# A nanobody against a clostridial XRE family regulator

The site on this XRE family transcriptional regulator from Clostridia posed a problem of mixed chemistry. Leucine, methionine and phenylalanine lay among acidic and polar residues, at a place where helices gave way to loops. A binder had to cover the nonpolar surface without leaving the polar groups around it deprived of both water and a partner.

Target sequence: MKREKLITLRKKSNLTQVQVADMVAINRSHYGFIENGERNPSFEVAHKISDAFGVTIEEAFPEEIFFGNRCYIKKQESA

Starting nanobody (VHH) sequence: DVQLQASGGGSVQAGGSLRLSCVASQNLSSFYTLGWYRQVPGSQRERVALILNAVTRYAGSVEGRFTISRDNAKNSIYLQMNNLKPEDSAVYYCRALRGSSYWGQGTQVTVSS

Predicted complex (target, then binder):
Amino acid sequence: MKREKLITLRKKSNLTQVQVADMVAINRSHYGFIENGERNPSFEVAHKISDAFGVTIEEAFPEEIFFGNRCYIKKQESA
Amino acid sequence: DVQLQASGGGSVQAGGSLRLSCVASQNLSSFYTLGWYRQVPGSQRERVALILNAVTRYAGSVEGRFTISRDNAKNSIYLQMNNLKPEDSAVYYCRALRGSSYWGQGTQVTVSS
Repeated sequence: MKREKLITLRKKSNLTQVQVADMVAINRSHYGFIENGERNPSFEVAHKISDAFGVTIEEAFPEEIFFGNRCYIKKQESA
Repeated sequence: DVQLQASGGGSVQAGGSLRLSCVASQNLSSFYTLGWYRQVPGSQRERVALILNAVTRYAGSVEGRFTISRDNAKNSIYLQMNNLKPEDSAVYYCRALRGSSYWGQGTQVTVSS
């Protein structure tokens, strides 16, 4: 499932995925996979992305729970 | 590697204005996230104002009173603070983000009632 909040934050700011990856010092493909929902970020990476967008980690990653450096998806029934 | 120098703090009466400046050691055009933060003793540093590429964002407590801006020709970031209140008293830090965060040394703002 695509991370629609990240897509919205990025597009409102007129940023490309490459530019966001540069802002947080990760590979372009790594950011793309995170945004597409194909990869879960570590807490460190999620924090960097949230910080770069100037939002809380809960705002940037509303369906995720971070425990230590690991990412877990909140269990919800699909709507 | 960029170094930031903050200035413009001082003591003012409530209702007054101050303009903070932050001069960078190099061009800021490659920085998409620039901001001002503030911290009072005993609290965490909080975001006050942010330039995120094409948009600006403000903390709710300062919206309508503070304005962040940049001047790429002078490698500078500004914070215009109007209608200051005692609760705005803090050390203000400028920030530039590119891979890592670069922080200014802080400038004290003190607003008397």

All structures and all changes in binding described here were computed, and none was checked by experiment. Residues are numbered sequentially along each chain, with no antibody numbering scheme. Each mutant was made from, and compared with, the best design up to that point, called the baseline.

## CDR2 and the nonpolar patch

For binding to the target, L52→W with N53→M was predicted to be strongly detrimental. In the binder's CDR2, L52 had rested against target S13, L15 and F53, while N53 had hydrogen-bonded to the backbone of target S13 and N14 and leaned on L15. The mutant could not be placed reliably on the target. Tryptophan may have crowded the patch, and methionine lacks asparagine's amide, but the two effects were not separated.

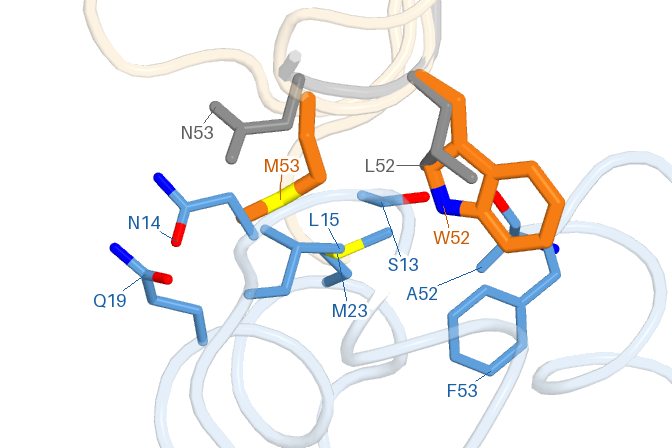
L52→W and N53→M laid onto the baseline pose near target S13, N14, L15 and F53, with old side chains gray, new ones orange and target residues blue. Only one of the repeated predictions is pictured each time, with dashes for its possible hydrogen bonds; the text counts only contacts that most of the models share.

## CDR3 beside target D51 and A52

Bearing the L97→P mutation, the binder was predicted to bind far less strongly. L97 in CDR3 had packed against target A52, and with proline no dependable binding pose emerged. Proline shortens the nonpolar reach and restricts the backbone, so either lost packing or a distorted loop could have been responsible.

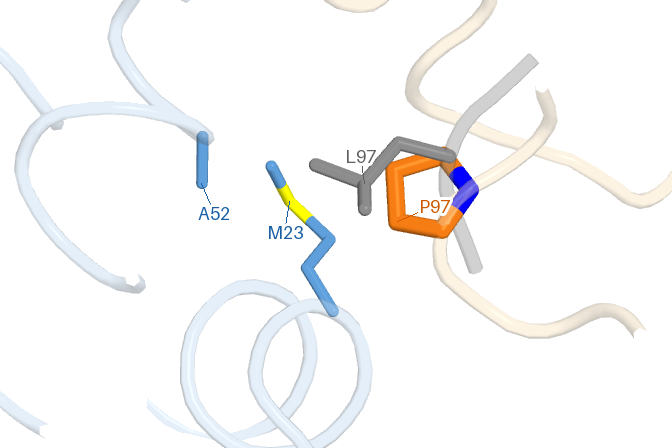
L97→P with target M23 and A52.

The R95→S mutant showed greatly reduced binding in the prediction. R95, also in CDR3, had formed a salt bridge with target D51. Serine is short and uncharged, and the mutant's position on the target became uncertain. As this was the only mutation, it suggested that the charge pair helped anchor the binder. The starting design remained the baseline.

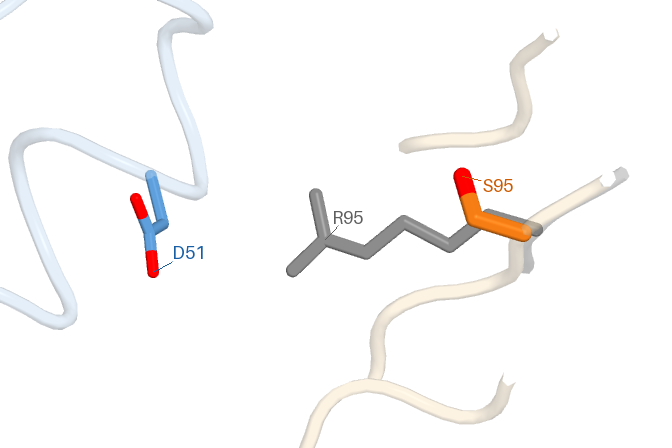
R95→S with target D51.

## CDR2 along the target loops

A54→V with R57→K was predicted to be beneficial for binding, and the pair entered the baseline. Binder A54 had made a main-chain hydrogen bond with target S13, whereas valine packed against S13 and N14. Lysine preserved the arginine's hydrogen bond to the backbone of target F53. Elsewhere, binder L52 lost contact with target L15, and binder V55 with target S13. The valine's new packing was a plausible source of the gain, although neither mutation was tested alone.

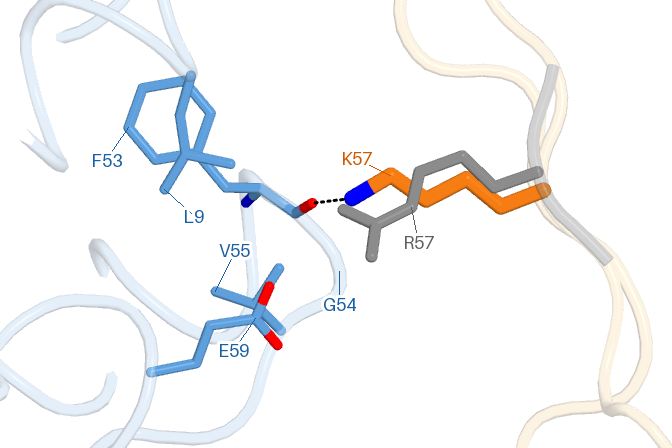
R57→K with target F53, G54, V55 and E59.

## CDR1 and CDR2 around target L15

With Y32→R and L52→Y, the binder was expected to bind much less strongly. Y32 in CDR1 had lain across target L15, Q19 and M23 and hydrogen-bonded to Q19, while binder L52 had contacted target S13 and F53. No convincing complex was obtained for the mutant. Arginine probably made a poor substitute for a ring on this partly nonpolar surface, and tyrosine may have been too large at 52.

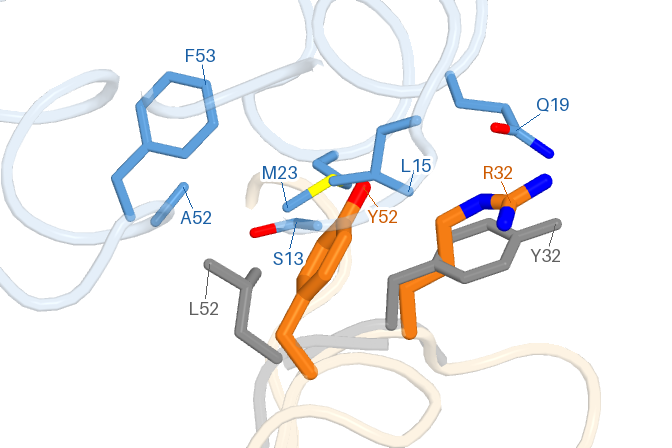
Y32→R and L52→Y laid onto the baseline pose near target S13, L15, Q19, M23 and F53.

The mutant combining Y32→R with L52→D showed sharply reduced predicted binding, again without a reliable pose. It gave up the same tyrosine and put a carboxylate where leucine had met target F53, a setting in which a charge would be costly to bury. Because both mutants carried Y32→R, that mutation alone could have explained both losses, leaving the effects at 52 unresolved.

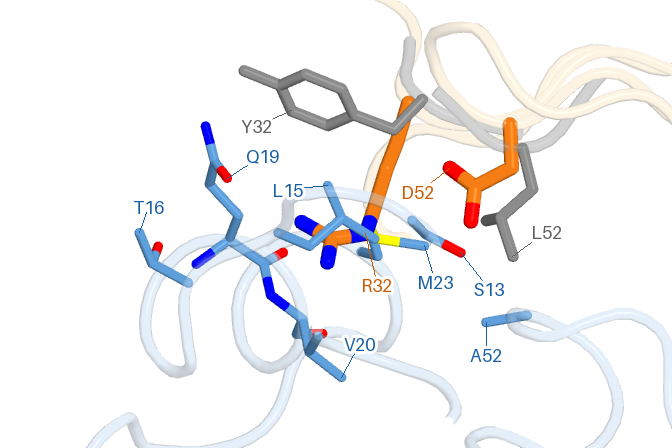
Y32→R and L52→D laid onto the baseline pose near target S13, L15, Q19 and M23.

## Backbone contacts of CDR2 and CDR3

For binding, K57→D with G99→R was computed to be detrimental. In CDR3, arginine kept the glycine's main-chain hydrogen bond with target M23 and added a salt bridge to target D22. In CDR2, aspartate lost the lysine's bond to the backbone of target F53 and found no lasting partner, although binder L52 and V55 regained their packing on target L15 and S13, respectively. Losing a hydrogen-bond donor at 57, glycine's flexibility at 99, or both may have outweighed the additions.

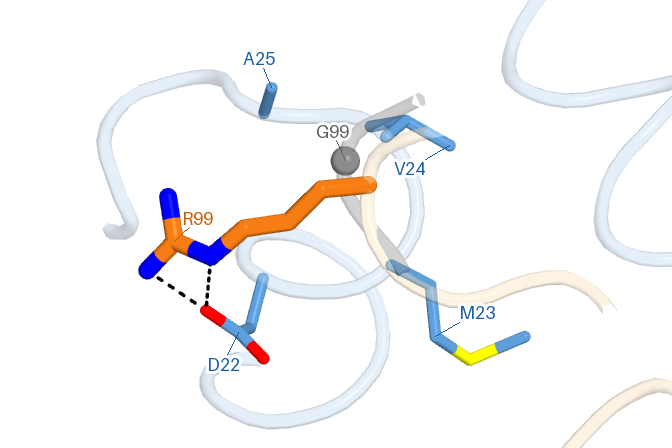
G99→R with target D22, M23, V24 and A25.

Carrying G99→W alone, the binder was predicted to bind less strongly. The main-chain bond to target M23 survived, and tryptophan added a hydrogen bond to target D22, so the contacts did not explain the decline. One reading that fitted both replacements at 99 was that the loop preferred a backbone shape most easily adopted by glycine.

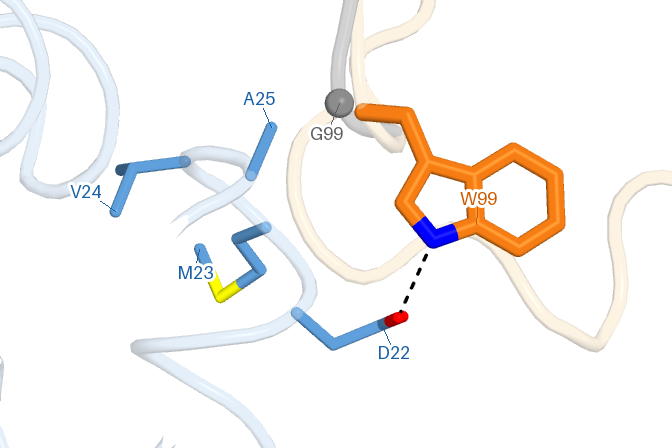
G99→W with target D22, M23, V24 and A25.

## Aliphatic side chains in CDR2 and CDR3

The V54→L mutant showed reduced binding in the model. Valine in CDR2 had fitted against both target S13 and N14, but leucine retained only N14, while binder L52 recovered its contact with target L15. The compact, beta-branched valine seemed to suit this stretch better than a longer side chain of similar chemistry.

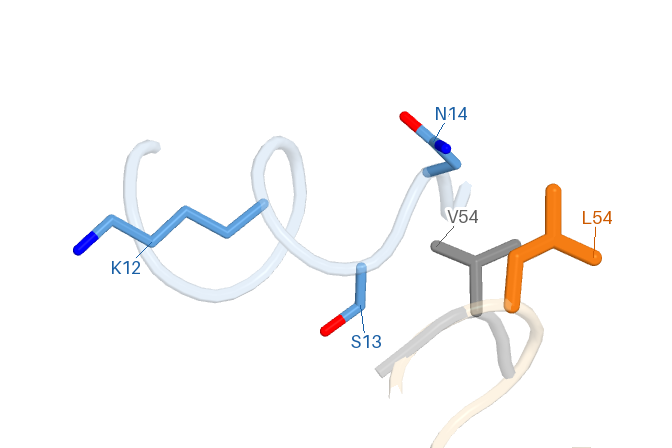
V54→L with target K12, S13 and N14.

Together, L97→V and R98→N were predicted to be highly detrimental to binding. Valine lost the leucine's packing against target A52 and only grazed M23. Binder R98 had brushed target D22 and M23, whereas asparagine made no persistent contact. Binder V55 returned to target S13 without offsetting the loss. Both CDR3 side chains may have become too short, and the removal of a positive charge near target D22 may also have mattered.

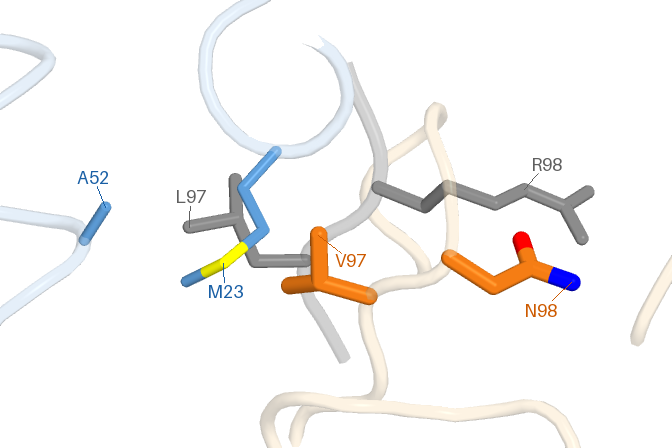
L97→V and R98→N with target M23 and A52.

## CDR1 at the rim

Bearing S30→G, the binder was predicted to bind more strongly, and the mutation joined V54 and K57 in the baseline. S30 in CDR1 had made no stable contact, and glycine only skimmed target D22. The clearer change came in CDR3, where binder R98 now formed a salt bridge with D22. The benefit was therefore probably indirect, with glycine's small size or flexibility allowing the loops to settle differently.

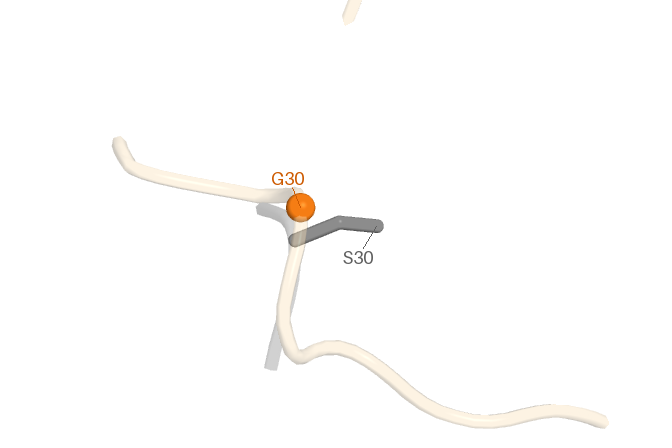
S30→G, with no target residue close enough to be drawn.

## The surroundings of target D51 and D22

The mutant with T33→G and L97→F showed far weaker predicted binding. T33 in CDR1 had hydrogen-bonded to the backbone of target A52, the same residue that binder L97 lay against. The mutant had no well-defined placement. Glycine removed the bonding hydroxyl, and phenylalanine may have overfilled the leucine's space, so either could have disturbed the fit around A52.

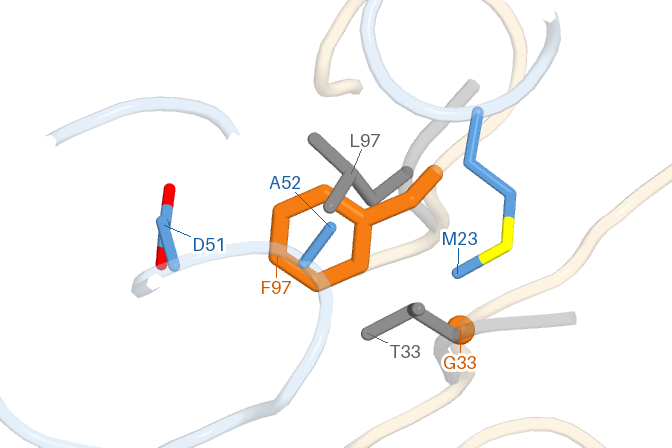
T33→G and L97→F laid onto the baseline pose near target M23, D51 and A52.

For binding to the target, L50→H with R95→G was computed to be severely detrimental. L50 in CDR2 had made only glancing contact with target F53 and G54, while binder R95 had paired with target D51. No trustworthy pose remained. Loss of the salt bridge was a likely cause, given the earlier R95→S result, but a contribution from histidine could not be excluded.

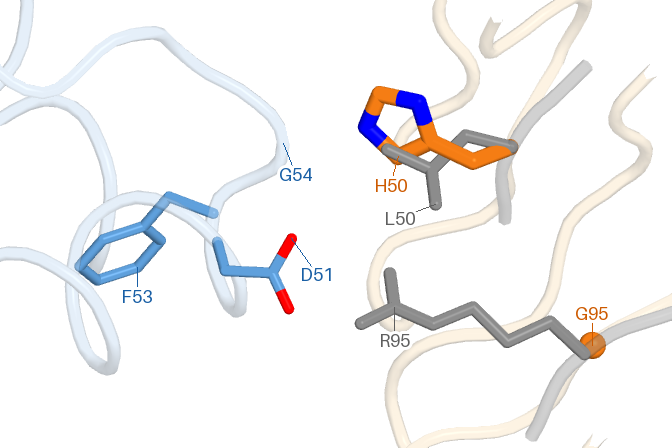
L50→H and R95→G with target D51, F53 and G54.

With R98→I, the binder was expected to bind far less strongly. Isoleucine could not maintain the salt bridge from CDR3 to target D22 and made only marginal contact with M23. This single mutation pointed to a need for a long, positively charged side chain at 98, and it supported the idea that S30→G had acted through this arginine.

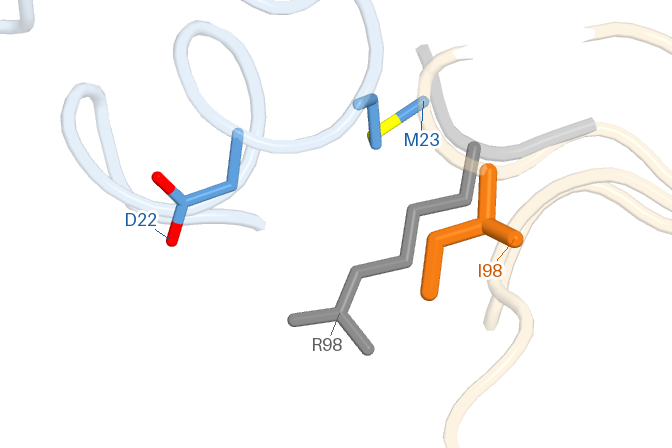
R98→I with target D22 and M23.

## CDR1 and CDR2 at the helix end

The mutant combining T33→Q with L52→V showed improved predicted binding and became the baseline. Threonine had bonded to the backbone of target A52, and the longer glutamine reached the backbone of D51 as well. Valine kept the leucine's packing against target F53 but gave up S13.

Other contacts shifted too. Binder R47, in the framework, gained a salt bridge with target D51, and binder G99 added a main-chain bond with target D22. Binder K57 traded its bond to the target F53 backbone for packing against G54. A longer donor and a smaller hydrophobic residue may have let the binder seat better, but the credit belonged to the pair.

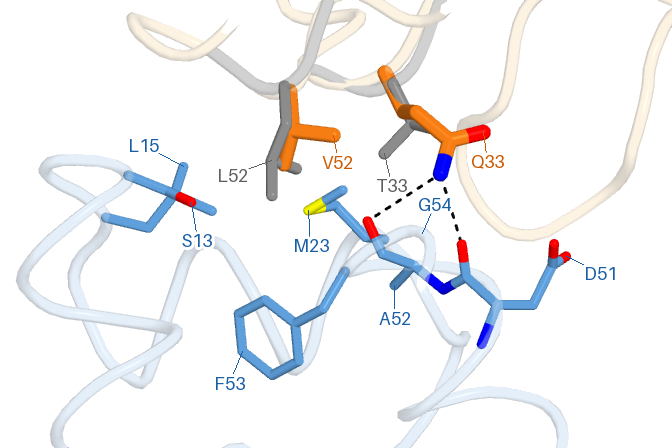
T33→Q and L52→V with target S13, D51, A52, F53 and G54.

## The flanks of CDR1 and CDR2

F31→I was predicted to be roughly neutral for binding and was not carried forward. Neither side chain at this CDR1 position engaged the target consistently. Binder K57 exchanged its packing for hydrogen bonds to the backbone of target F53 and G54, while binder R47 lost its salt bridge with target D51. These changes may have cancelled, or may each have mattered little.

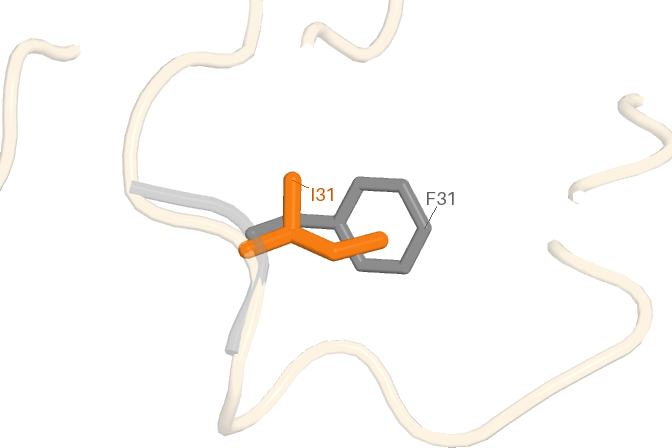
F31→I, with no target residue near enough to be shown.

Bearing V54→Y, the binder was predicted to bind less strongly. Tyrosine lost the valine's packing against target S13 and N14 and scarcely reached S13, although neighboring binder N53 gained contact with that serine. As with leucine, a larger side chain appeared to fit this part of CDR2 less well, and valine was retained.

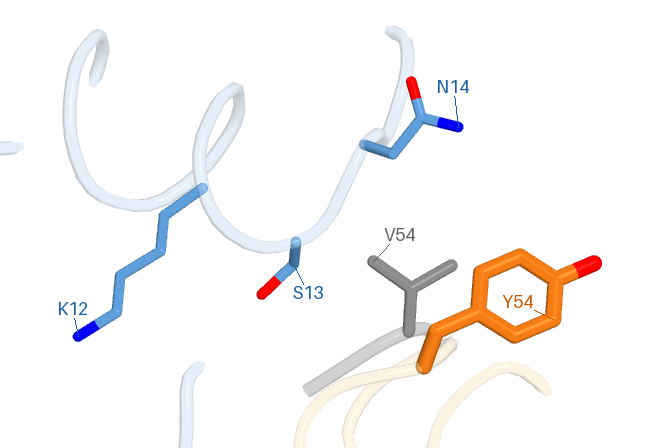
V54→Y with target K12, S13 and N14.

## The whole interface

The best design overall carried S30→G, T33→Q, L52→V, A54→V and R57→K. It was predicted to bind far better than the starting nanobody, and its interface was modelled with confidence.

Final sequence: DVQLQASGGGSVQAGGSLRLSCVASQNLSGFYQLGWYRQVPGSQRERVALIVNVVTKYAGSVEGRFTISRDNAKNSIYLQMNNLKPEDSAVYYCRALRGSSYWGQGTQVTVSS

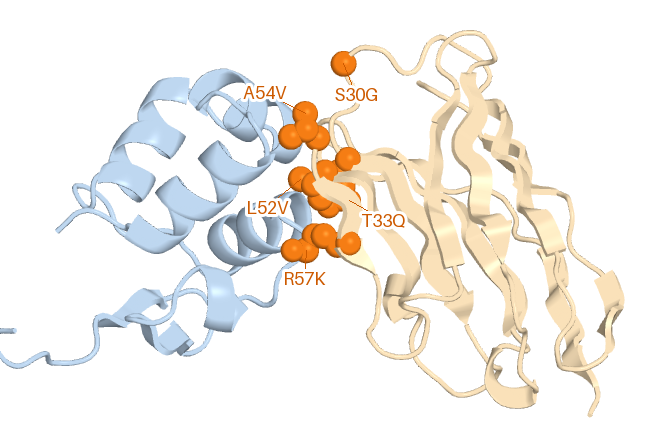
The final complex, with the target pale blue, the binder pale orange and the side chains that differ from the start as orange spheres.

The predictions favored a binder that met the target's aspartates with arginines: R95 for target D51, supported by framework R47, and R98 for target D22. Within CDR3 they also favored leucine at 97 against target A52, and glycine at 99, bonded through its main chain to target D22 and M23. Glycine at 30 in CDR1 helped, apparently indirectly.

In CDR2, the preferred packing came from compact valines, with binder V52 against target F53, binder V54 against target S13 and N14, and binder V55 against target S13. Binder K57 lay against target G54. The amides of binder Q33 and N53 bonded to target backbone, and the ring of binder Y32 covered target L15, Q19 and M23. The evidence at binder positions 32, 33, 52, 53 and 57 came only from paired mutations, and 47 and 55 were never varied, so those preferences were less certain.

The predictions disfavored removing either CDR3 arginine, placing proline at 97, enlarging 54 beyond valine and adding bulk at 99. More tentatively, they disfavored arginine at 32, aspartate at 57 and aromatic or acidic residues at 52. An added polar contact did not by itself improve predicted binding, which depended more on side chains of suitable size and on keeping the CDR3 charge pairs intact.